An isoleucine sits on a strand of our target, a DUF2591 domain-containing protein from Burkholderiaceae, where an antibody loop meets both its greasy side chain and its polar backbone. Here we compare variants of that antibody's Fv, one swap at a time. All structures and binding effects are computed estimates that only experiments could confirm.

Target: MHPIEVASLVGAALDYWVARSLDMRTPVIVAERHGTDECLVEVDGTVFETFAPSADEEVCDKIIGASPVRLMRIGTPIGPAWAALTPTGLRFISVSWRIAALRALVALRYGAFVFDEVET

Starting design: VH: QVQLVQSGAEVKKPGSSVKVSCKASGGTSRDYAIHWVRQAPGQGLEWMGIIFPRQDVTYYNQRFKGRVTITADESTSTAYMELSSLRSEDTAVYYCARPQGGDNISGYLEVWGQGTLVTVSS VL: DIVMTQTPLSLSVTPGQPASISCRSSQSLLHNNLMYYLHWYLQKPGQSPQLLIYEASFRDSGVPDRFSGSGSGTDFTLKISRVEAEDVGVYYCMQSLRPRSTFGQGTKLEIK

Structure prediction before any mutation:
């Protein structure tokens, strides 16, 4: 097992851990034709669909709106950004409000680290 | 508040090993790593390594690779640092330290043990 | 590994006067979480180190406001606006970009 910082999750990896945090069915990361990995989730037993809240504003807004994650604008050393806070005070900062909020959502369940289990 | 209590001072001969314990008590945060830092007499702080206790994952300062072993027992909330093939220059105070608060993502060290003096002399 | 270099290594200050300690890293300490992972500690004589400043500029709870941290990229500064007798000790910067942390050499502050 290897610790992965929640503050470093992006793309399909972030989407995967969001799916895990929401207890969604059978989240998997698969290779995408464009060379970018994609997170899929099971919809109805045998059907898998793309789950990409990190890239889909409408999906992300629905997920975060149902969560206790709070968002605010802040200044950072590199300019304006978004801070997403958990009720326990963990703070995730990104130029993308989606990335900040989704990282905070994952941290609600798992704290500051997630651990990648790889099976062969 | 988390408190870190370390084992007592030790006097060791060159070539032997020492194992220092660090027991956490008080409030709990399940995912914070434990660092080991040493300080030779009159010298600065030297980072030795880190353990993530739940997963038993460790990283070491290259200068100690091969001589230091950091372990943890999650059931007793105790971390251990073992230094082997001791030399006189290993005489130092050994500290454990960790984050405390849930908002501490960056890993700054809020809680420090009292230190354990290890003296290596012939 | 990231090398942390402090200057000066020793500082003698008249009470009530300001003090400034510099810390330089061999690479940028900006994390993906958009904060600098640079922290400052004070070790008073005979004591364990204690946290003063985290993430370059935030004071730990209970730290007097005469302490301030600043900096960016690879260059960071700890300032004391008016040094008091209780400020005597050795100051350390530390970087926490995982997986390995490093400390600066320390700066000893003495009262003149």

H: and L: mark the antibody's heavy and light chains, and target residues have no prefix. Numbering is sequential along each chain, not by an antibody scheme.

At the start, CDR-L1 covered that isoleucine, Ile93, and the loop around Pro77, while L:Glu55 formed a salt bridge with Arg91. CDR-H2 lay against Met1, Pro3, Phe113 and Phe115, and CDR-H3 reached Leu90 and Phe92.

The first trial changed H:aspartate 103 to isoleucine in CDR-H3, where the aspartate grazed Gly89 and Leu90. So here's the deal with this variant: it was predicted to bind about the same, and the starting design stayed. The isoleucine reached Phe113 while L:Arg98 lost that ring, perhaps an even trade.

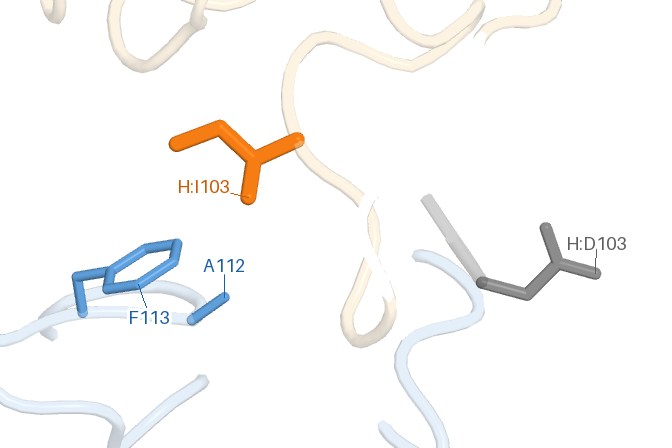
H:aspartate 103 to isoleucine near Ala112 and Phe113, with the old binder laid onto the new pose, the old side chain gray, the new one orange and the target's residues blue. In every panel, a dashed line is a polar contact in that particular model; the text goes by what most predictions agree on, which may be fewer bonds.

Next came L:leucine 34 to glycine, at a CDR-L1 position nestled among Thr76, Ile78, Ile93 and Ser94. One would expect this variant to bind far more weakly than the starting design. It could not be placed reliably on the target. Glycine has no side chain, so the swap probably emptied a largely hydrophobic niche.

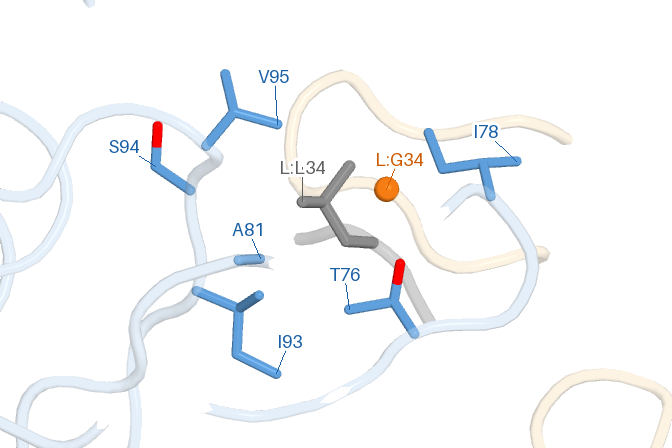
L:leucine 34 to glycine, with Thr76, Ile78, Ile93 and Ser94.

The third trial took H:aspartate 103 to asparagine, removing the charge beside Gly89 and Leu90. With this swap, predicted binding appeared essentially unaffected. The asparagine only brushed Leu90, and L:Arg98 again left Phe113. The negative charge seemed to matter little, and the aspartate stayed.

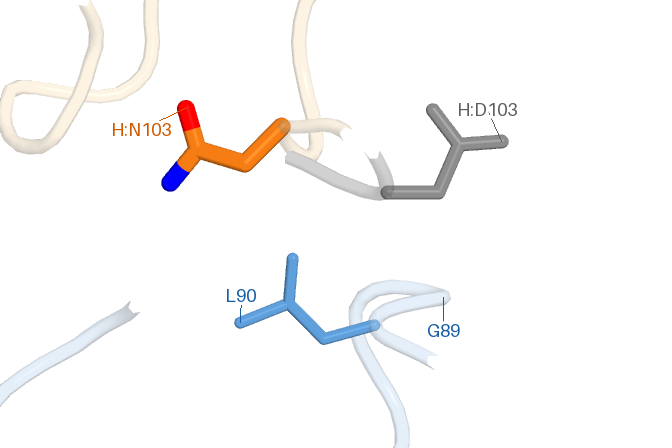
H:aspartate 103 to asparagine, beside Gly89 and Leu90.

Further along CDR-H3, H:isoleucine 105 to proline replaced a side chain resting on Leu90 and Phe92. This variant was predicted to bind better and became the best design so far. Proline kept Phe92 but gave up Leu90, and L:Arg98 lost Phe113, so the contacts alone did not explain the gain. Proline's ring restricts the backbone and may have steadied the loop in a useful shape.

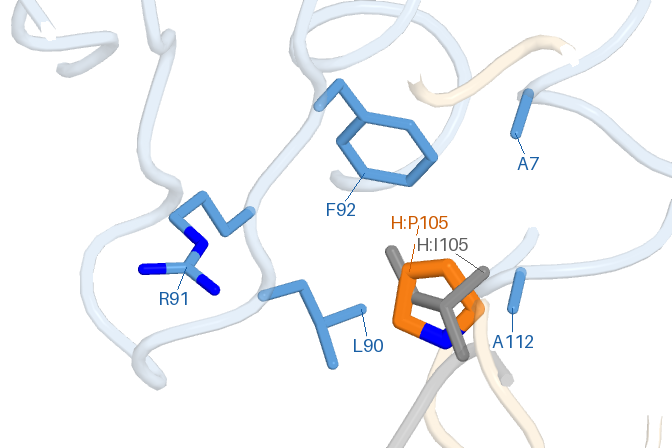
H:isoleucine 105 to proline, with Leu90, Phe92 and Ala112.

On that background, L:leucine 34 to isoleucine reshaped the side chain lying against Thr76, Ile78, Ile93 and Ser94. One would expect far weaker binding than with the best design so far. No dependable model of the complex emerged. Isoleucine is leucine's size but branches closer to the backbone, which suggested that this niche cared about shape as well as greasiness.

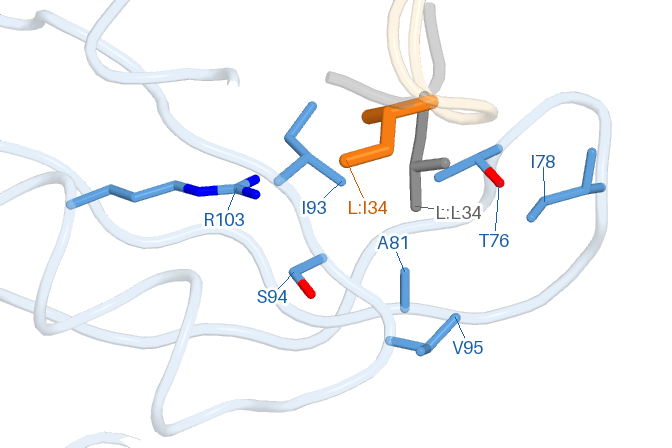
L:leucine 34 to isoleucine, laid onto the earlier design's pose, with Thr76, Ile78, Ile93 and Ser94.

Next door, L:methionine 35 to isoleucine altered another residue touching Ile93. In the presence of this swap, computed binding appeared greatly diminished, and the antibody's position became uncertain. Methionine is slender and flexible, and may have lain along Ile93 in a way the shorter, branched residue could not.

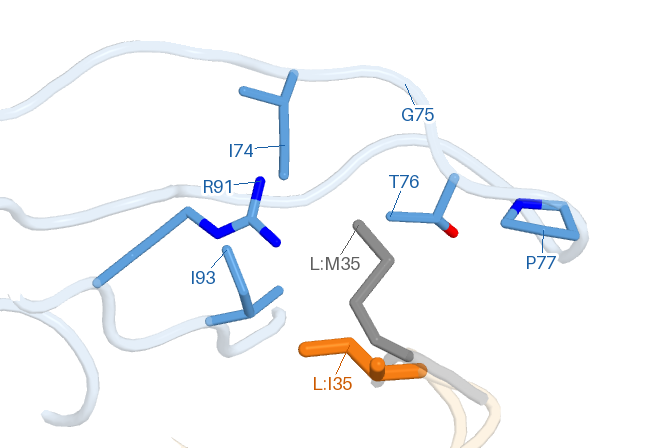
L:methionine 35 to isoleucine, near Ile74, Pro77, Arg91 and Ile93.

Changing L:leucine 34 to phenylalanine offered an aromatic ring to the leucine's partners, Thr76, Ile78, Ile93 and Ser94. The prediction was much worse binding, with no trustworthy placement from which to read contacts. The ring was probably too large or too flat for the space.

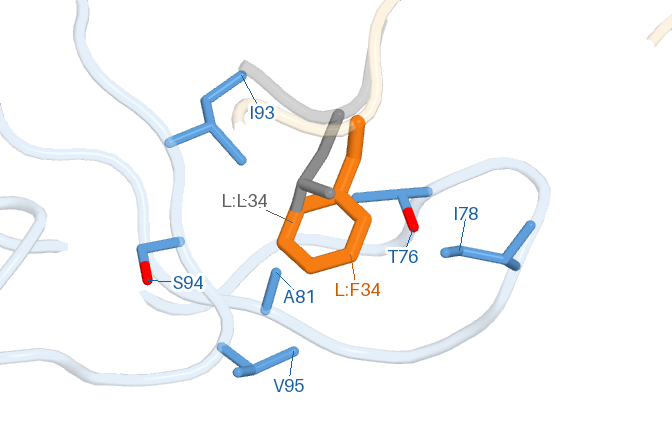
L:leucine 34 to phenylalanine, among Thr76, Ile78, Ala81 and Ile93.

Back in CDR-H3, H:asparagine 104 to phenylalanine enlarged a residue that skimmed Leu90 and Ala112. One would expect this variant to bind more weakly than the best design so far. The ring made only the same glancing contacts, so it likely added hydrophobic bulk without finding anywhere to bury it.

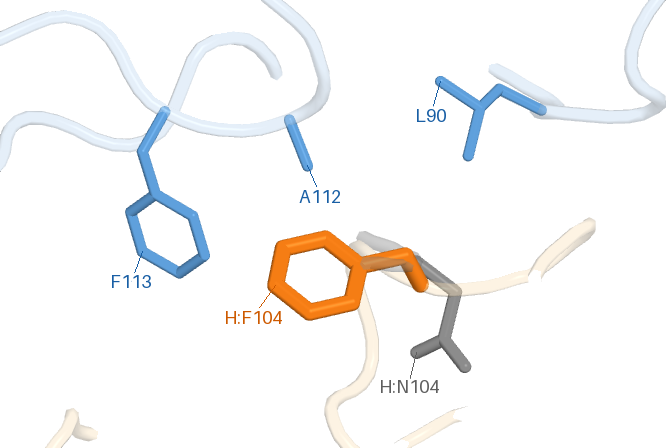
H:asparagine 104 to phenylalanine, with Leu90, Ala112 and Phe113.

The ninth trial repeated L:leucine 34 to glycine, now with H:Pro105 present, again removing the side chain that met Thr76, Ile78, Ile93 and Ser94. Modelled binding appeared sharply diminished, and no convincing bound arrangement was found. The heavy-chain proline evidently could not make up for the missing leucine.

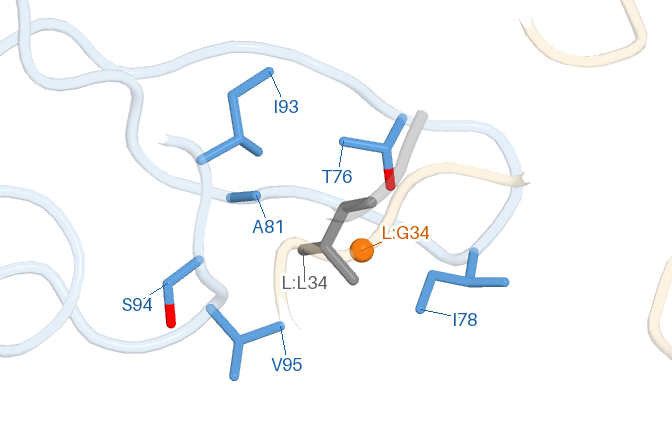
L:leucine 34 to glycine, near Ile78, Ala81, Ile93 and Val95.

In CDR-H2, H:phenylalanine 52 to tryptophan widened a ring that by now touched Pro3, Phe113 and Phe115. Here's the deal with this one: it was predicted to bind better, and it was carried forward. Tryptophan kept the same partners, while H:Pro105 picked up Ala112. Proline and aromatic rings pack well together, and the broader indole probably covered this patch more fully.

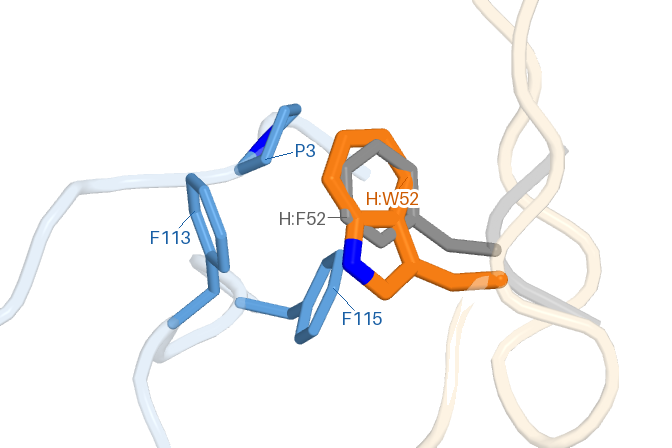
H:phenylalanine 52 to tryptophan, with Pro3, Phe113 and Phe115.

A framework swap, L:tyrosine 54 to glutamate, changed a residue with no consistent target contact. One would expect this variant to bind more weakly than the best design so far, even though the glutamate formed a salt bridge with Arg91. That arginine already had L:Glu55 as a partner. Crowding the acids together, or losing the tyrosine's support for nearby loops, may have cost more than the bridge returned.

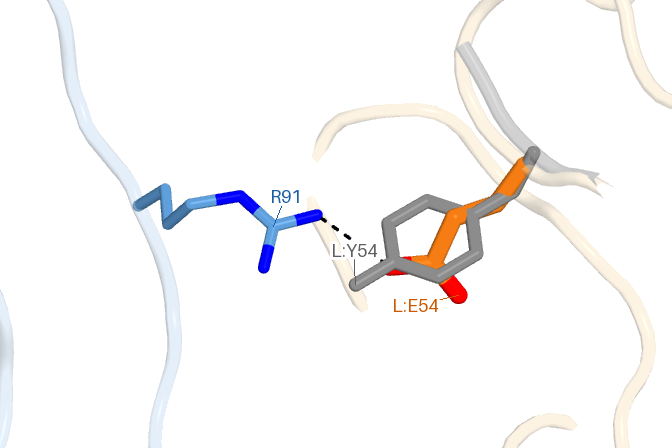
L:tyrosine 54 to glutamate, beside Arg91.

In CDR-L2, L:phenylalanine 58 to tyrosine added a hydroxyl to a ring leaning on Arg91. Predicted binding appeared about unchanged, so the phenylalanine stayed. Tyrosine leaned on Arg91 too, suggesting that the ring made the contact and the hydroxyl added little.

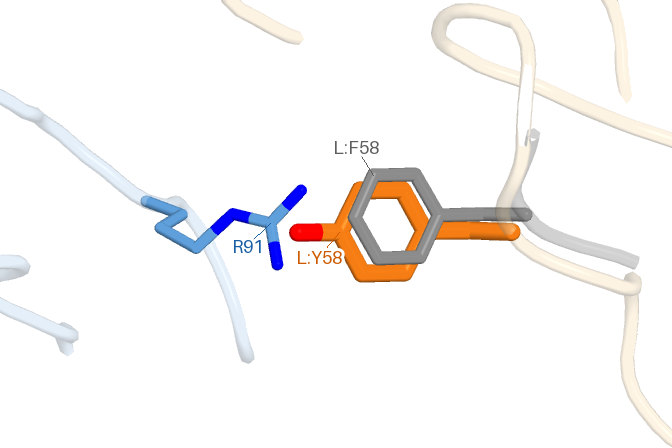
L:phenylalanine 58 to tyrosine, beside Arg91.

Then came L:asparagine 32 to aspartate, at a CDR-L1 position loosely touching Ala7, Ser8, Ile93 and Arg103. This variant was computed to bind better and became the best design so far. The aspartate hydrogen-bonded to Ser8. A carboxylate is a strong acceptor for a serine hydroxyl, so the swap plausibly turned a loose contact into a specific one without adding bulk.

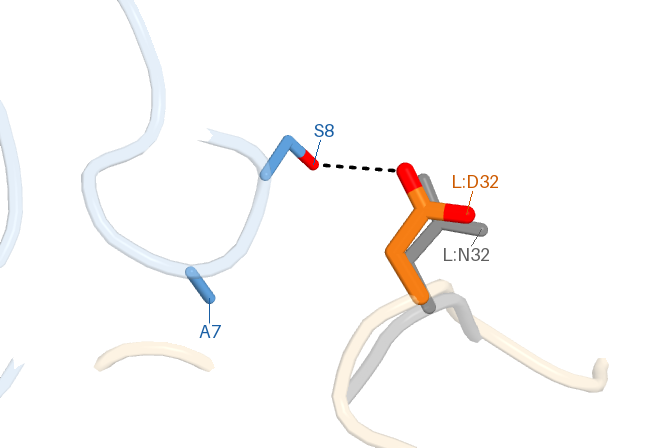
L:asparagine 32 to aspartate, with Ala7 and Ser8.

The next trial took H:aspartate 103 to tyrosine, the aspartate having by now settled against Ala112 and Phe113. One would expect weaker binding than with the best design so far. Tyrosine kept those partners, but L:Leu30 lost Pro77 and L:Phe58 lost Arg91. Isoleucine and asparagine had been tolerated in the starting design, so the larger ring may have nudged the antibody out of position.

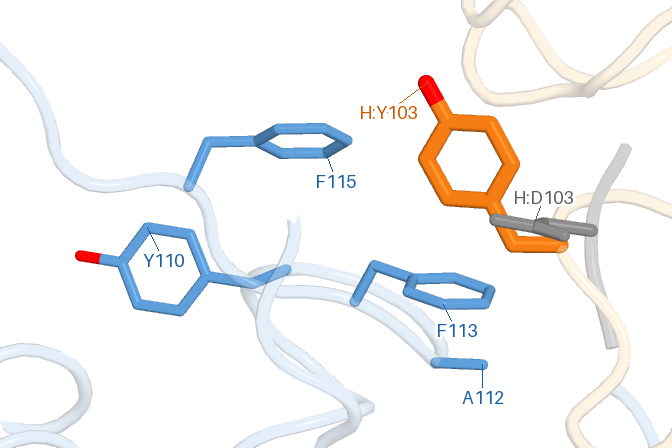
H:aspartate 103 to tyrosine, near Tyr110, Ala112, Phe113 and Phe115.

Swapping L:aspartate 32 to tyrosine replaced the hydrogen-bond partner of Ser8. With tyrosine present, predicted binding appeared greatly diminished. The ring pressed against Ser8 without the hydrogen bond, probably a poor exchange at a small polar site.

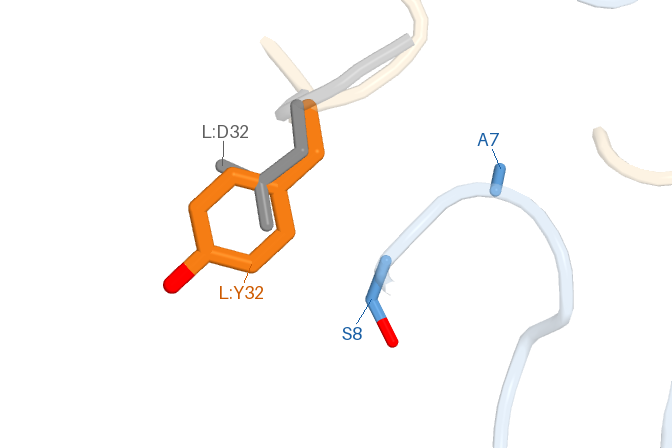
L:aspartate 32 to tyrosine, with Ala7 and Ser8.

In CDR-H2, H:valine 57 to leucine lengthened a side chain touching Met1 and Phe115. This variant was predicted to bind worse. Leucine kept Phe115 but traded Met1 for Pro3, while L:Arg98 regained Phe113 and L:Phe58 lost Arg91. The extra length may have shifted how the whole Fv sat.

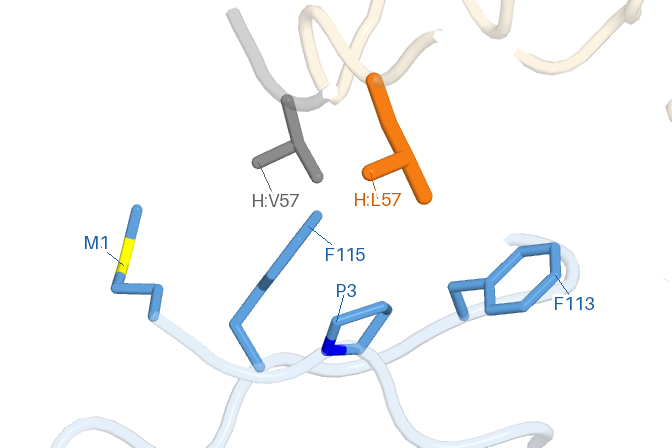
H:valine 57 to leucine, with Met1, Pro3, Phe113 and Phe115.

The best design overall combined H:isoleucine 105 to proline, H:phenylalanine 52 to tryptophan and L:asparagine 32 to aspartate. It was predicted to bind far better than the start, with a confidently modelled interface.

Final design: VH: QVQLVQSGAEVKKPGSSVKVSCKASGGTSRDYAIHWVRQAPGQGLEWMGIIWPRQDVTYYNQRFKGRVTITADESTSTAYMELSSLRSEDTAVYYCARPQGGDNPSGYLEVWGQGTLVTVSS VL: DIVMTQTPLSLSVTPGQPASISCRSSQSLLHDNLMYYLHWYLQKPGQSPQLLIYEASFRDSGVPDRFSGSGSGTDFTLKISRVEAEDVGVYYCMQSLRPRSTFGQGTKLEIK

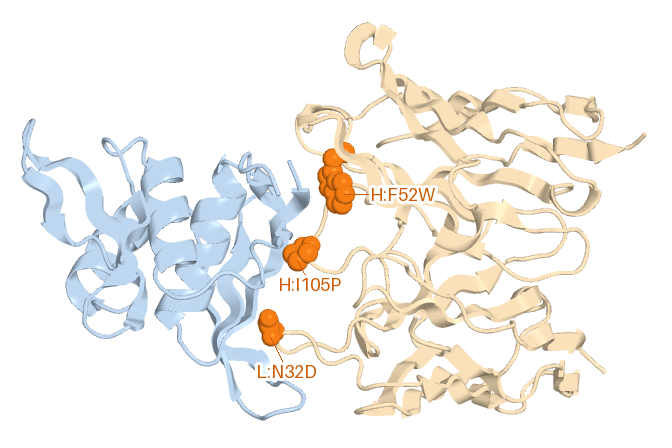
The whole final complex, with the target pale blue, the binder pale orange and the side chains that differ from the start as orange spheres.

So what does this target want? Around Ile93, the predictions favor precisely shaped hydrophobic side chains, L:Leu34 and L:Met35, where every replacement tried fared far worse. Beside them they favor compact polar partners: L:Asp32 for Ser8, along with the untested hydrogen bonds from L:His31 to Glu5 and from L:Asn33 to the backbone of Arg91 and Ile93. The Arg91 side chain pairs with L:Glu55 and accepts either phenylalanine or tyrosine at L:58.

On the heavy chain, the predictions favor a broad aromatic, H:Trp52, over Pro3, Phe113 and Phe115, with the small H:Val57 alongside and the rigid H:Pro105 against Phe92 and Ala112. They argue against the bulky rings tried at H:103, H:104 and L:32, and against an extra acid at L:54, even one that makes a salt bridge.